The binding site on this bacterial acylphosphatase poses a mixed chemical problem: exposed hydrophobic side chains lie beside charged residues and polar loop backbone. A binder has to cover the former while replacing the hydrogen bonds to water that the latter give up. The binder examined here was a nanobody. All structures and binding effects were computed, and none was tested experimentally.

Target sequence: MIAKKIRVFGRVQGIFFRHSSKIKANELGIRGYAQNREDGSVEIFVQGEDEAIENFVAWARKGPDSAEVKDIKIETIESEKKFNDFYIL

Starting nanobody: QVQLVESGGGLVQAGGSLRLSCAASGSTSSISDVGWYRQAPGKERELVAAINVRRGTIYYADSVKGRFTISRDNAKNTVYLQMNSLKPEDTAVYYCAAGLEYDSRIYWGQGTQVTVSS

Predicted complex (target, then binder):
């Protein structure tokens, strides 16, 4: 089990990105959260199996069809906090 | 919780116009995402237009750009979809949808049928 913190930039807020992230996370068996940030980005924290997390990141580079992802920043996190669901914050 | 009620659907000839309305009630101050989806027979539901409540930025699907306009009346908690130059391909059930801060659900209206005859 690994965890990553992802920050997506572009036209990503207000177009159901966080909700699409939850759907994708559930398909892949991933826990964590998605949160709108004040700078217009979406922050996504994901924890799960290595392959599932890599698949989620690949999806997040494009996001839902409504998104225009301009940039993505990814940080691998060693985290003791375990989420029991994927939350929208 | 929010409740969404659509209106304005109907039958119109190709080239015509319709204006859809979506009235929101309940915890409307928490809405962060709002837009219109549509679902044609045999097709998956697709996001047609959305407006960021806080920033005002707007998304349109490529198939409707230049023909449809989304707008919001903040005082009335109402979102509109002005649909011009309608084509038979626009025939679908149109759904208002909302996402809230700190709520994982997409809230849906009941849908309103739009039928465009050639």
């Amino acid at each position: 089990m690994i965890a990553k913190k992802i920050r997506v930039f572009g036209r990503v807020q207000g177009i159901f990105f966080r909700h699409s992230s939850k759907i994708k996370a559930n398909e892949l068996g991933i826990r964590g959260y998605a949160q709108n940030r004040e700078d217009g980005s979406v922050e996504i924290f994901v924890q799960g199996e290595d392959e599932a997390i890599e698949n989620f990141v690949a999806w997040a580079r494009k996001g839902p069809d409504s998104a225009e992802v301009k940039d993505i920043k990814i940080e691998t996190i060693e985290s003791e906090k375990k989420f029991n669901d994927f939350y929208i914050l | 919780q929010v409740q969404l009620v659509e209106s304005g659907g109907g039958l119109v000839q190709a080239g015509g116009s319709l204006r859809l309305s979506c009235a929101a009630s309940g915890s409307t101050s928490s809405i962060s995402d709002v837009g219109w989806y549509r679902q044609a027979p045999g097709k998956e539901r697709e996001l047609v237009a959305a407006i960021n409540v806080r920033r005002g930025t707007i998304y349109y699907a490529d198939s409707v750009k230049g023909r449809f306009t989304i707008s919001r009346d903040n005082a009335k908690n109402t979102v509109y979809l002005q649909m011009n130059s309608l084509k038979p391909e626009d025939t679908a059930v149109y759904y208002c949808a909302a996402g809230l801060e700190y709520d994982s659900r997409i809230y849906w209206g009941q849908g309103t049928q739009v039928t465009v005859s050639s």

Residues are numbered sequentially along each chain, without an antibody numbering scheme. All mutations were in the binder, mostly in its binding loops (CDR1 to CDR3). Each design was built on and compared with the incumbent, the best design up to that point.

## Design 1

p.Thr57Asp changed a CDR2 residue with no stable target contact, and p.Arg105Asn a CDR3 residue that grazed target His19. Carrying both, the binder was predicted to interact more strongly than the starting nanobody, and it became the incumbent. Asp57 packed against target Arg11, while Asn105 still only grazed His19. The added contact, or less positive charge near a basic surface, may have helped.

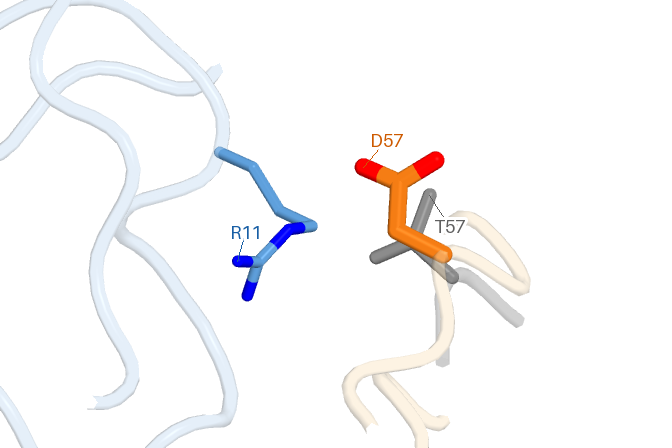
p.Thr57Asp beside target Arg11, with the old side chain in gray, the new one in orange and the target in blue. The close-ups each come from a single predicted structure, whose polar contacts are dashed; the description keeps to bonds found in a majority of the models.

## Design 2

p.Ala97Val and p.Leu100Phe enlarged CDR3 residues that lightly touched target Phe16 and Arg18, respectively. Together they probably impaired binding severely. Val97 packed against Phe16 and the Phe100 backbone hydrogen-bonded to Arg18, but binder Ser104 lost its packing on target Ile88. The extra bulk may have displaced the loop.

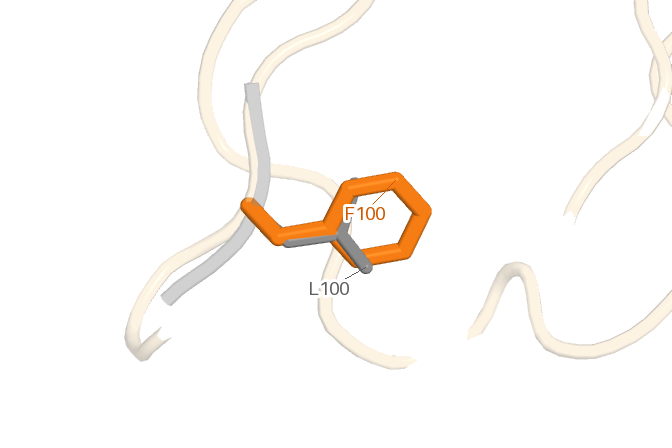
p.Leu100Phe, with no target residue near enough to draw.

## Design 3

p.Arg55Ser shortened a CDR2 side chain that brushed target Gln13 and Glu38 to Gly40; p.Ile106Val trimmed a CDR3 residue packed against target Phe16 and His19. The variant showed essentially unchanged predicted binding and was not retained. Ser55 made no stable contact and Val106 kept only His19, suggesting that the lost contacts contributed little.

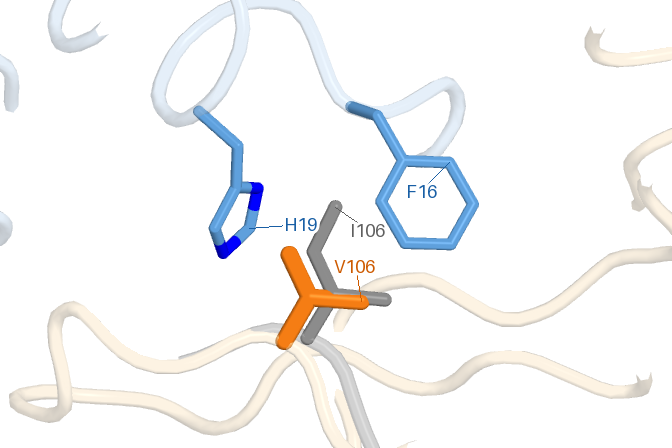
p.Ile106Val with target Phe16 and His19.

## Design 4

p.Asp103Gln altered a CDR3 residue in marginal contact with target His19 and Ile88. This binder was predicted to bind far more loosely. Gln103 made the same marginal contacts, so these did not explain the loss. The short, charged aspartate may have helped to shape the loop.

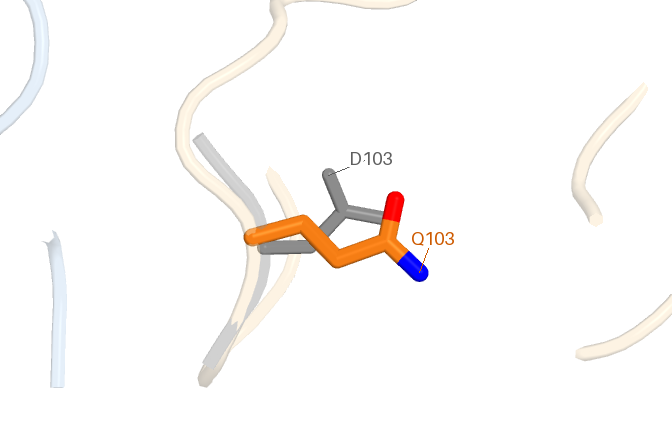
p.Asp103Gln, with no target residue near enough to draw.

## Design 5

p.Ile58Thr changed a CDR2 residue that grazed target Arg11, and p.Ser104Ile a CDR3 residue nestled against target Lys22 and Ile88. The pair was predicted to be strongly detrimental. Thr58 had no stable contact, and Ile104 kept Lys22 but lost Ile88. A branched hydrophobic group may have fitted poorly where serine had sat, although either mutation could have been responsible.

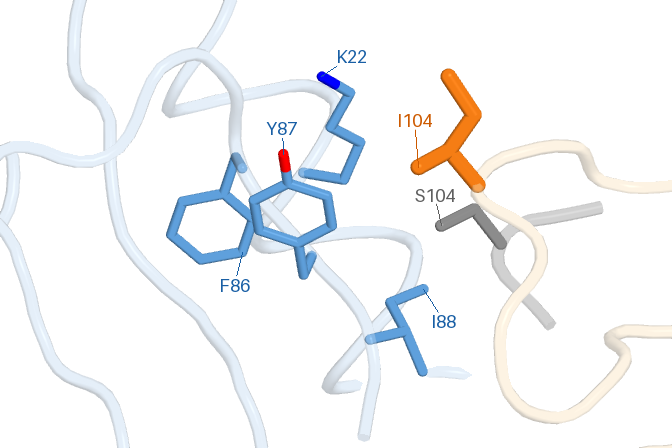
p.Ser104Ile with target Lys22, Phe86, Tyr87 and Ile88.

## Design 6

In CDR3, p.Glu101Tyr replaced a salt-bridge partner of target Arg18, and p.Asp103Met a residue lightly touching target His19 and Ile88. The result was a large predicted loss for binding. The complex could not be modeled reliably. Losing Asp103 might have sufficed, given design 4, but the bulky tyrosine could have contributed.

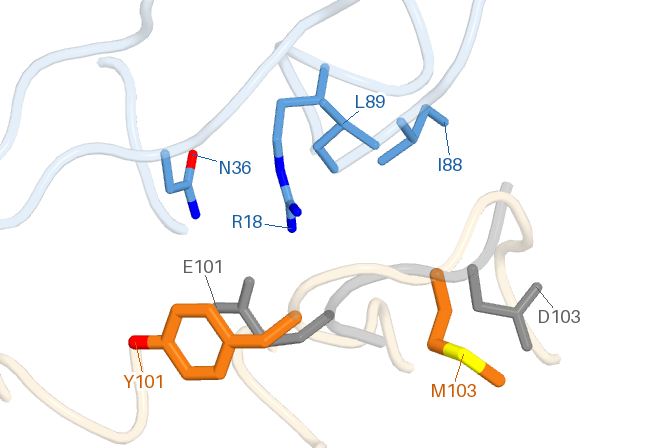
p.Glu101Tyr and p.Asp103Met with target Arg18, Asn36, Ile88 and Leu89.

## Design 7

p.Gly35Ala added a methyl group in CDR1 at the edge of target Phe16, and p.Ser104Pro replaced the serine lying against target Lys22 and Ile88. With both, the predicted interaction was much weaker than the incumbent's. No dependable binding orientation emerged. Alanine may have crowded Phe16, or proline may have distorted the CDR3 backbone.

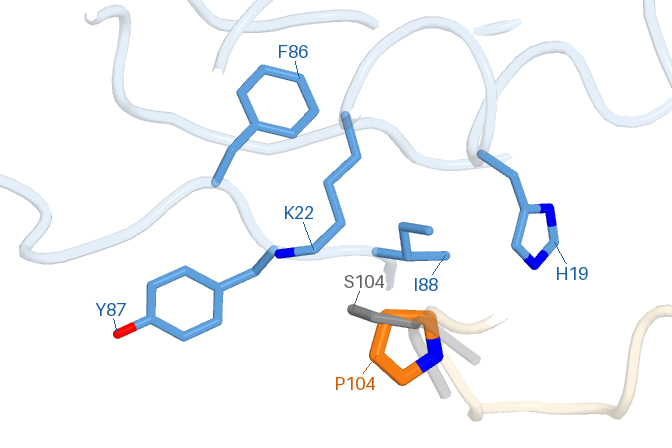
p.Ser104Pro with target His19, Lys22, Phe86, Tyr87 and Ile88.

## Design 8

p.Asp33Tyr replaced a CDR1 residue that hydrogen-bonded to the backbone of target Gly14, Ile15 and Phe16 and formed a salt bridge with target Arg18. p.Tyr59Val removed a CDR2 ring resting on target Arg11 and Ser66. The combination probably weakened binding greatly, and the binder's placement became uncertain. A carboxylate suits a site lined by backbone amides and an arginine, and tyrosine could hardly have reproduced that arrangement. The loss of the Tyr59 ring may also have mattered.

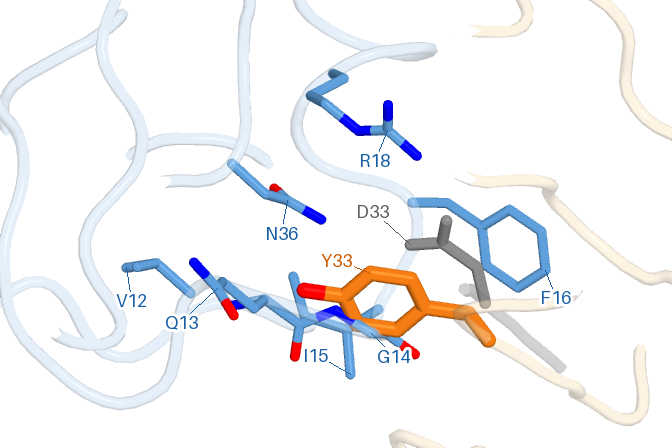
p.Asp33Tyr, overlaid on the incumbent's pose, with target Val12 to Phe16, Arg18 and Asn36.

## Design 9

p.Val34Leu lengthened a CDR1 residue that skimmed target Gly14 and Phe16. The variant showed about the same predicted binding and was set aside. Leu34 touched both just as lightly, so the added carbon apparently offered the target nothing new.

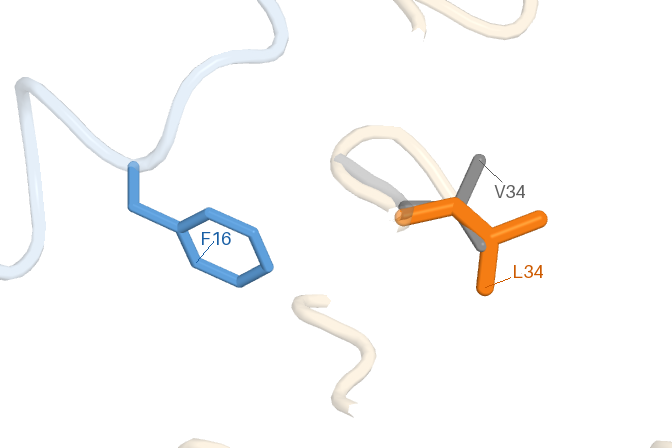
p.Val34Leu with target Phe16.

## Design 10

p.Asn52Leu replaced a CDR2 residue that hydrogen-bonded to the backbone of target Gln13 and packed on Gly14. p.Gly99Asn added a CDR3 side chain where glycine grazed target Phe16 and His19. Much looser binding was predicted, with no well-defined complex. Leucine could not have supplied the side-chain hydrogen bond, and asparagine may have lacked room at position 99.

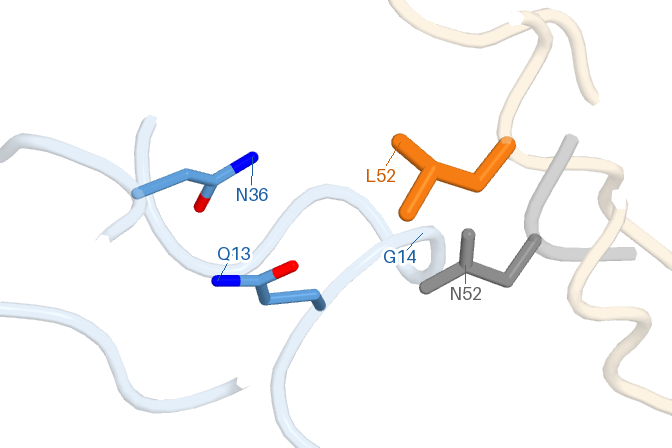
p.Asn52Leu with target Gln13, Gly14 and Asn36.

## Design 11

p.Gly35Ser changed the CDR1 glycine bordering target Phe16, and p.Arg55Gly removed the CDR2 side chain brushing target Gln13 and Glu38 to Gly40. The computed effect was severely detrimental, and the model did not settle on a reliable orientation. Since design 3 had tolerated the loss of Arg55, crowding at position 35 was the likelier cause, though glycine could also have loosened CDR2.

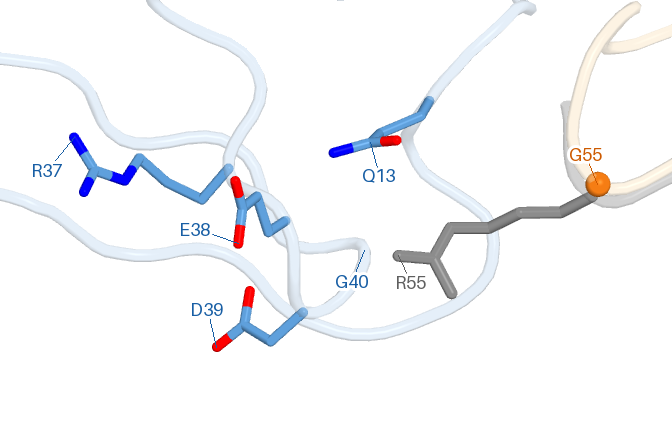
p.Arg55Gly, overlaid on the incumbent's pose, with target Gln13 and Arg37 to Gly40.

## Design 12

In CDR3, p.Glu101Gln neutralized the glutamate paired with target Arg18, and p.Tyr102Asn shrank a residue packed against target Leu89. The pair was a predicted gain for binding and became the incumbent. Gln101 only grazed Arg18, Asn102 still packed against Leu89, and the backbone of binder Leu100 gained a hydrogen bond to Arg18. The salt bridge was thus dispensable in this context, perhaps because the loop settled into a better fit.

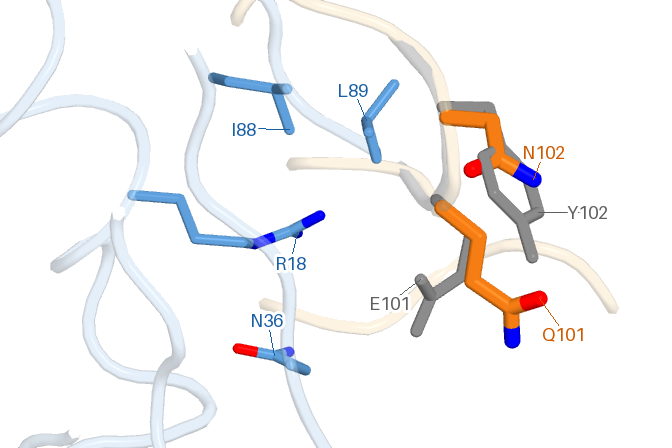
p.Glu101Gln and p.Tyr102Asn with target Arg18, Asn36, Ile88 and Leu89.

## Design 13

p.Leu100Trp enlarged the CDR3 residue whose backbone bonded to target Arg18, and p.Asn102Met changed the one against target Leu89. Carrying these, the binder was predicted to interact far more weakly, and its position was poorly defined. Position 102 had already accommodated both tyrosine and asparagine, so the large ring at 100 was the more plausible cause, consistent with design 2.

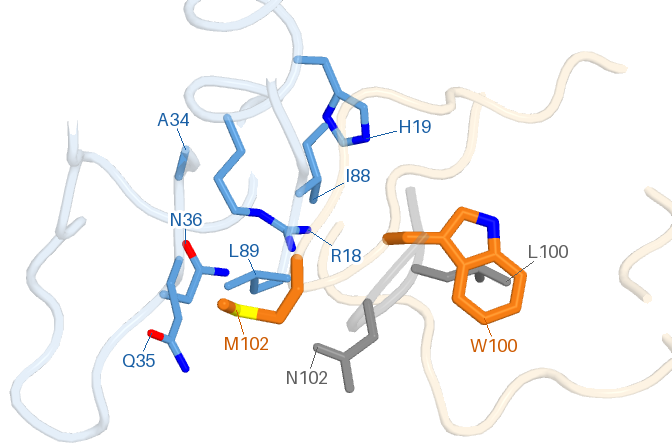
p.Leu100Trp and p.Asn102Met, overlaid on the incumbent's pose, with target Arg18, His19, Ala34 to Asn36, Ile88 and Leu89.

## Design 14

p.Ile51His altered a CDR2 residue in faint contact with target Gly14. It probably impaired binding. His51 remained peripheral and binder Asn52 gained packing on target Gln13, but binder Tyr59 and Ala97 lost their packing on target Ile15 and Phe16, respectively. Position 51 usually faces the nanobody core, where a polar ring may have shifted the binding surface.

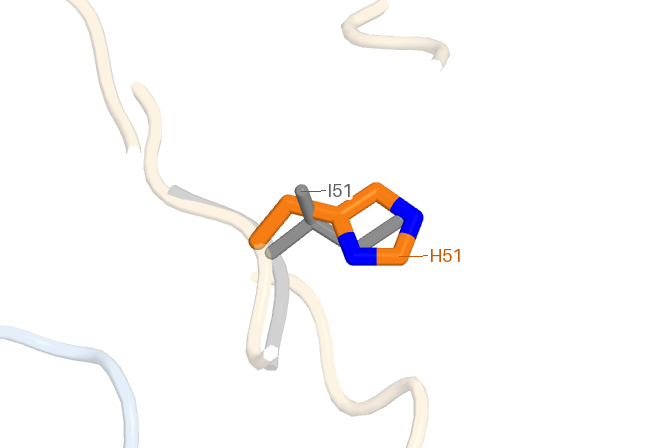
p.Ile51His, with no target residue near enough to draw.

## Design 15

In CDR3, p.Ala97Glu put a charge on a residue packed against target Phe16. p.Ser104Ala removed the hydroxyl from a serine that lay against target Lys22 and Ile88 and hydrogen-bonded to the Ile88 backbone. The variant showed greatly reduced predicted binding and gave no trustworthy complex. Burying a carboxylate against a phenyl ring and losing the hydroxyl were both plausible penalties.

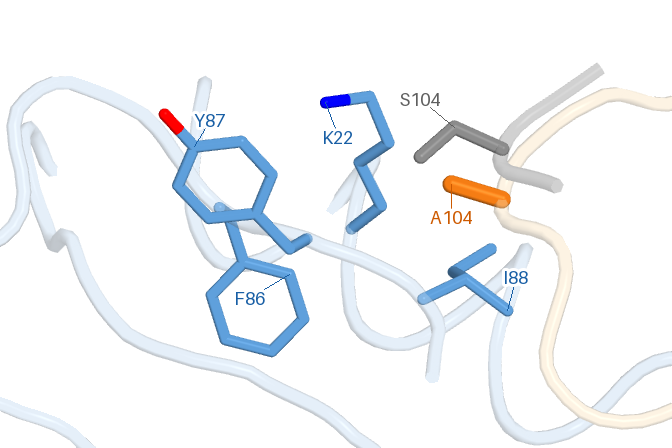
p.Ser104Ala, overlaid on the incumbent's pose, with target Lys22, Phe86, Tyr87 and Ile88.

## Design 16

p.Ser32Gln lengthened a CDR1 residue hydrogen-bonded to target Arg18. This binder was predicted to bind more tightly and became the incumbent. Gln32 hydrogen-bonded to and packed against both Arg18 and target Asn36. Binder Arg54 gained a hydrogen bond to the target Glu38 backbone, and the binder Asn105 backbone gained one to target His19, while binder Asn52 lost its packing on target Gly14. The longer amide side chain probably helped by reaching a polar partner beyond the range of serine.

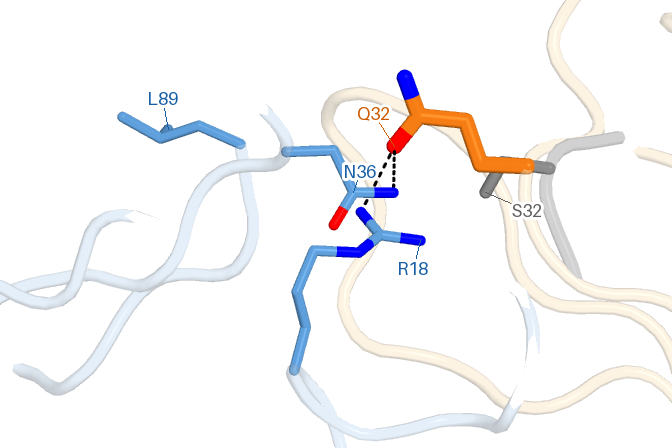
p.Ser32Gln with target Arg18, Asn36 and Leu89.

## Design 17

p.Tyr59Gln replaced the CDR2 ring spanning target Arg11, Ile15 and Ser66. It was predicted to be highly detrimental, and the complex could no longer be placed with confidence. Glutamine, like valine in design 8, presumably lacked the broad, flat surface needed to cover this patch.

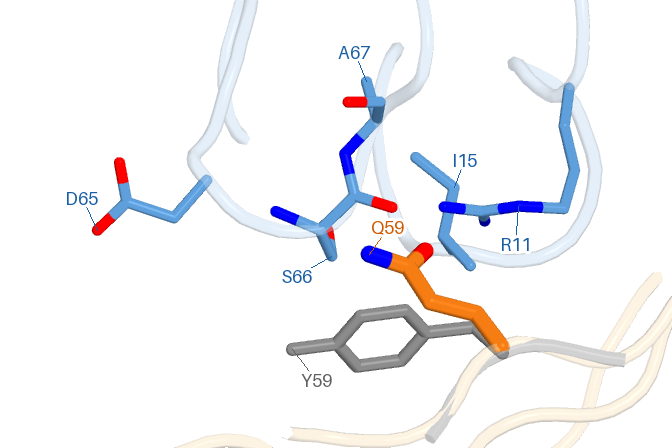
p.Tyr59Gln, overlaid on the incumbent's pose, with target Arg11, Ile15 and Asp65 to Ala67.

## Design 18

p.Asp57Ser removed the charge from the CDR2 residue packed against target Arg11. The mutation was roughly binding-neutral in the model and was not kept. Ser57 still packed against Arg11, and the hydrogen bond to the target Glu38 backbone passed from binder Arg54 to Arg55. A small polar residue apparently sufficed, which argued against charge pairing at position 57 as the explanation for design 1.

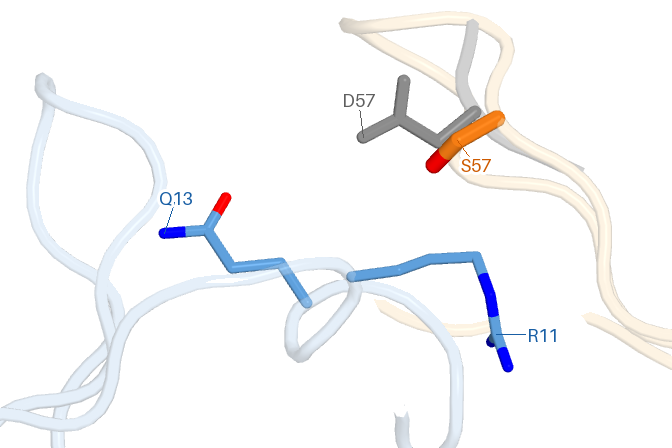
p.Asp57Ser with target Arg11 and Gln13.

## Design 19

p.Arg54Tyr replaced the CDR2 residue bonded to the target Glu38 backbone, and p.Asn102Phe put a ring on the CDR3 residue against target Leu89. With both, the predicted interaction about matched that of the incumbent, which was retained. Tyr54 made no stable contact, and Phe102 packed against Leu89. Both positions seemed permissive, although opposing effects could have canceled.

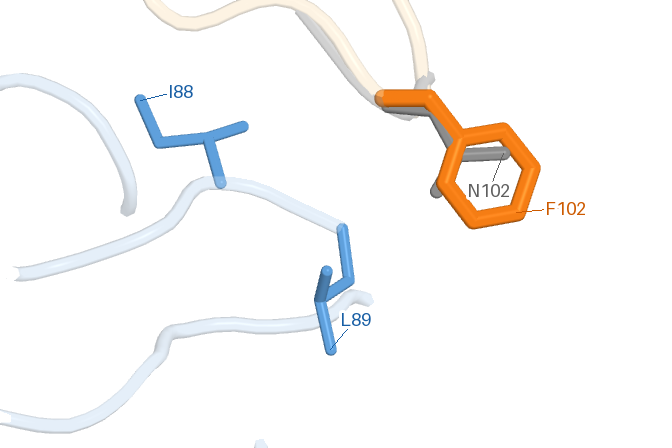
p.Asn102Phe with target Ile88 and Leu89.

## Final design

Design 16 was the best overall, with a confidently modeled interface and far better predicted binding than the starting nanobody. It carried p.Ser32Gln, p.Thr57Asp, p.Glu101Gln, p.Tyr102Asn and p.Arg105Asn.

Final sequence: QVQLVESGGGLVQAGGSLRLSCAASGSTSSIQDVGWYRQAPGKERELVAAINVRRGDIYYADSVKGRFTISRDNAKNTVYLQMNSLKPEDTAVYYCAAGLQNDSNIYWGQGTQVTVSS

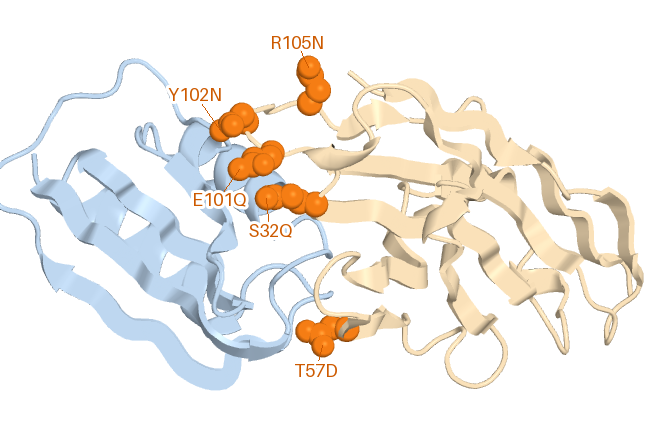
The final complex, with the target in pale blue, the binder in pale orange and side chains that differ from the start as orange spheres.

## What the predictions favor

The predictions favored hydrophobic cover for target Ile15 and Phe16, supplied by binder Tyr37, Leu47, Ala50, Ala97 and Ile106, with an aromatic ring at binder position 59 extending across target Arg11 and Ser66. Beside this patch, binder Asp33 engaged the target's loop backbone and Arg18, and the long, neutral Gln32 bridged Arg18 and Asn36. In CDR3, the models favored keeping Asp103 and the small hydroxyl-bearing Ser104, both of which hydrogen-bonded to the target Ile88 backbone in the final complex.

Binder position 57 accepted aspartate or serine, position 101 did not need a charge, and positions 34, 54, 55, 102 and 106 tolerated some variation. The predictions argued against adding side chains at Gly35 or Gly99, bulk or charge at 97, large rings at 100 and histidine at 51, and against replacing Asp33, Asn52, Tyr59, Asp103 or Ser104. The evidence was most direct for positions 32, 51, 59 and 103, where single mutations changed the outcome; the other warnings rested on paired mutations.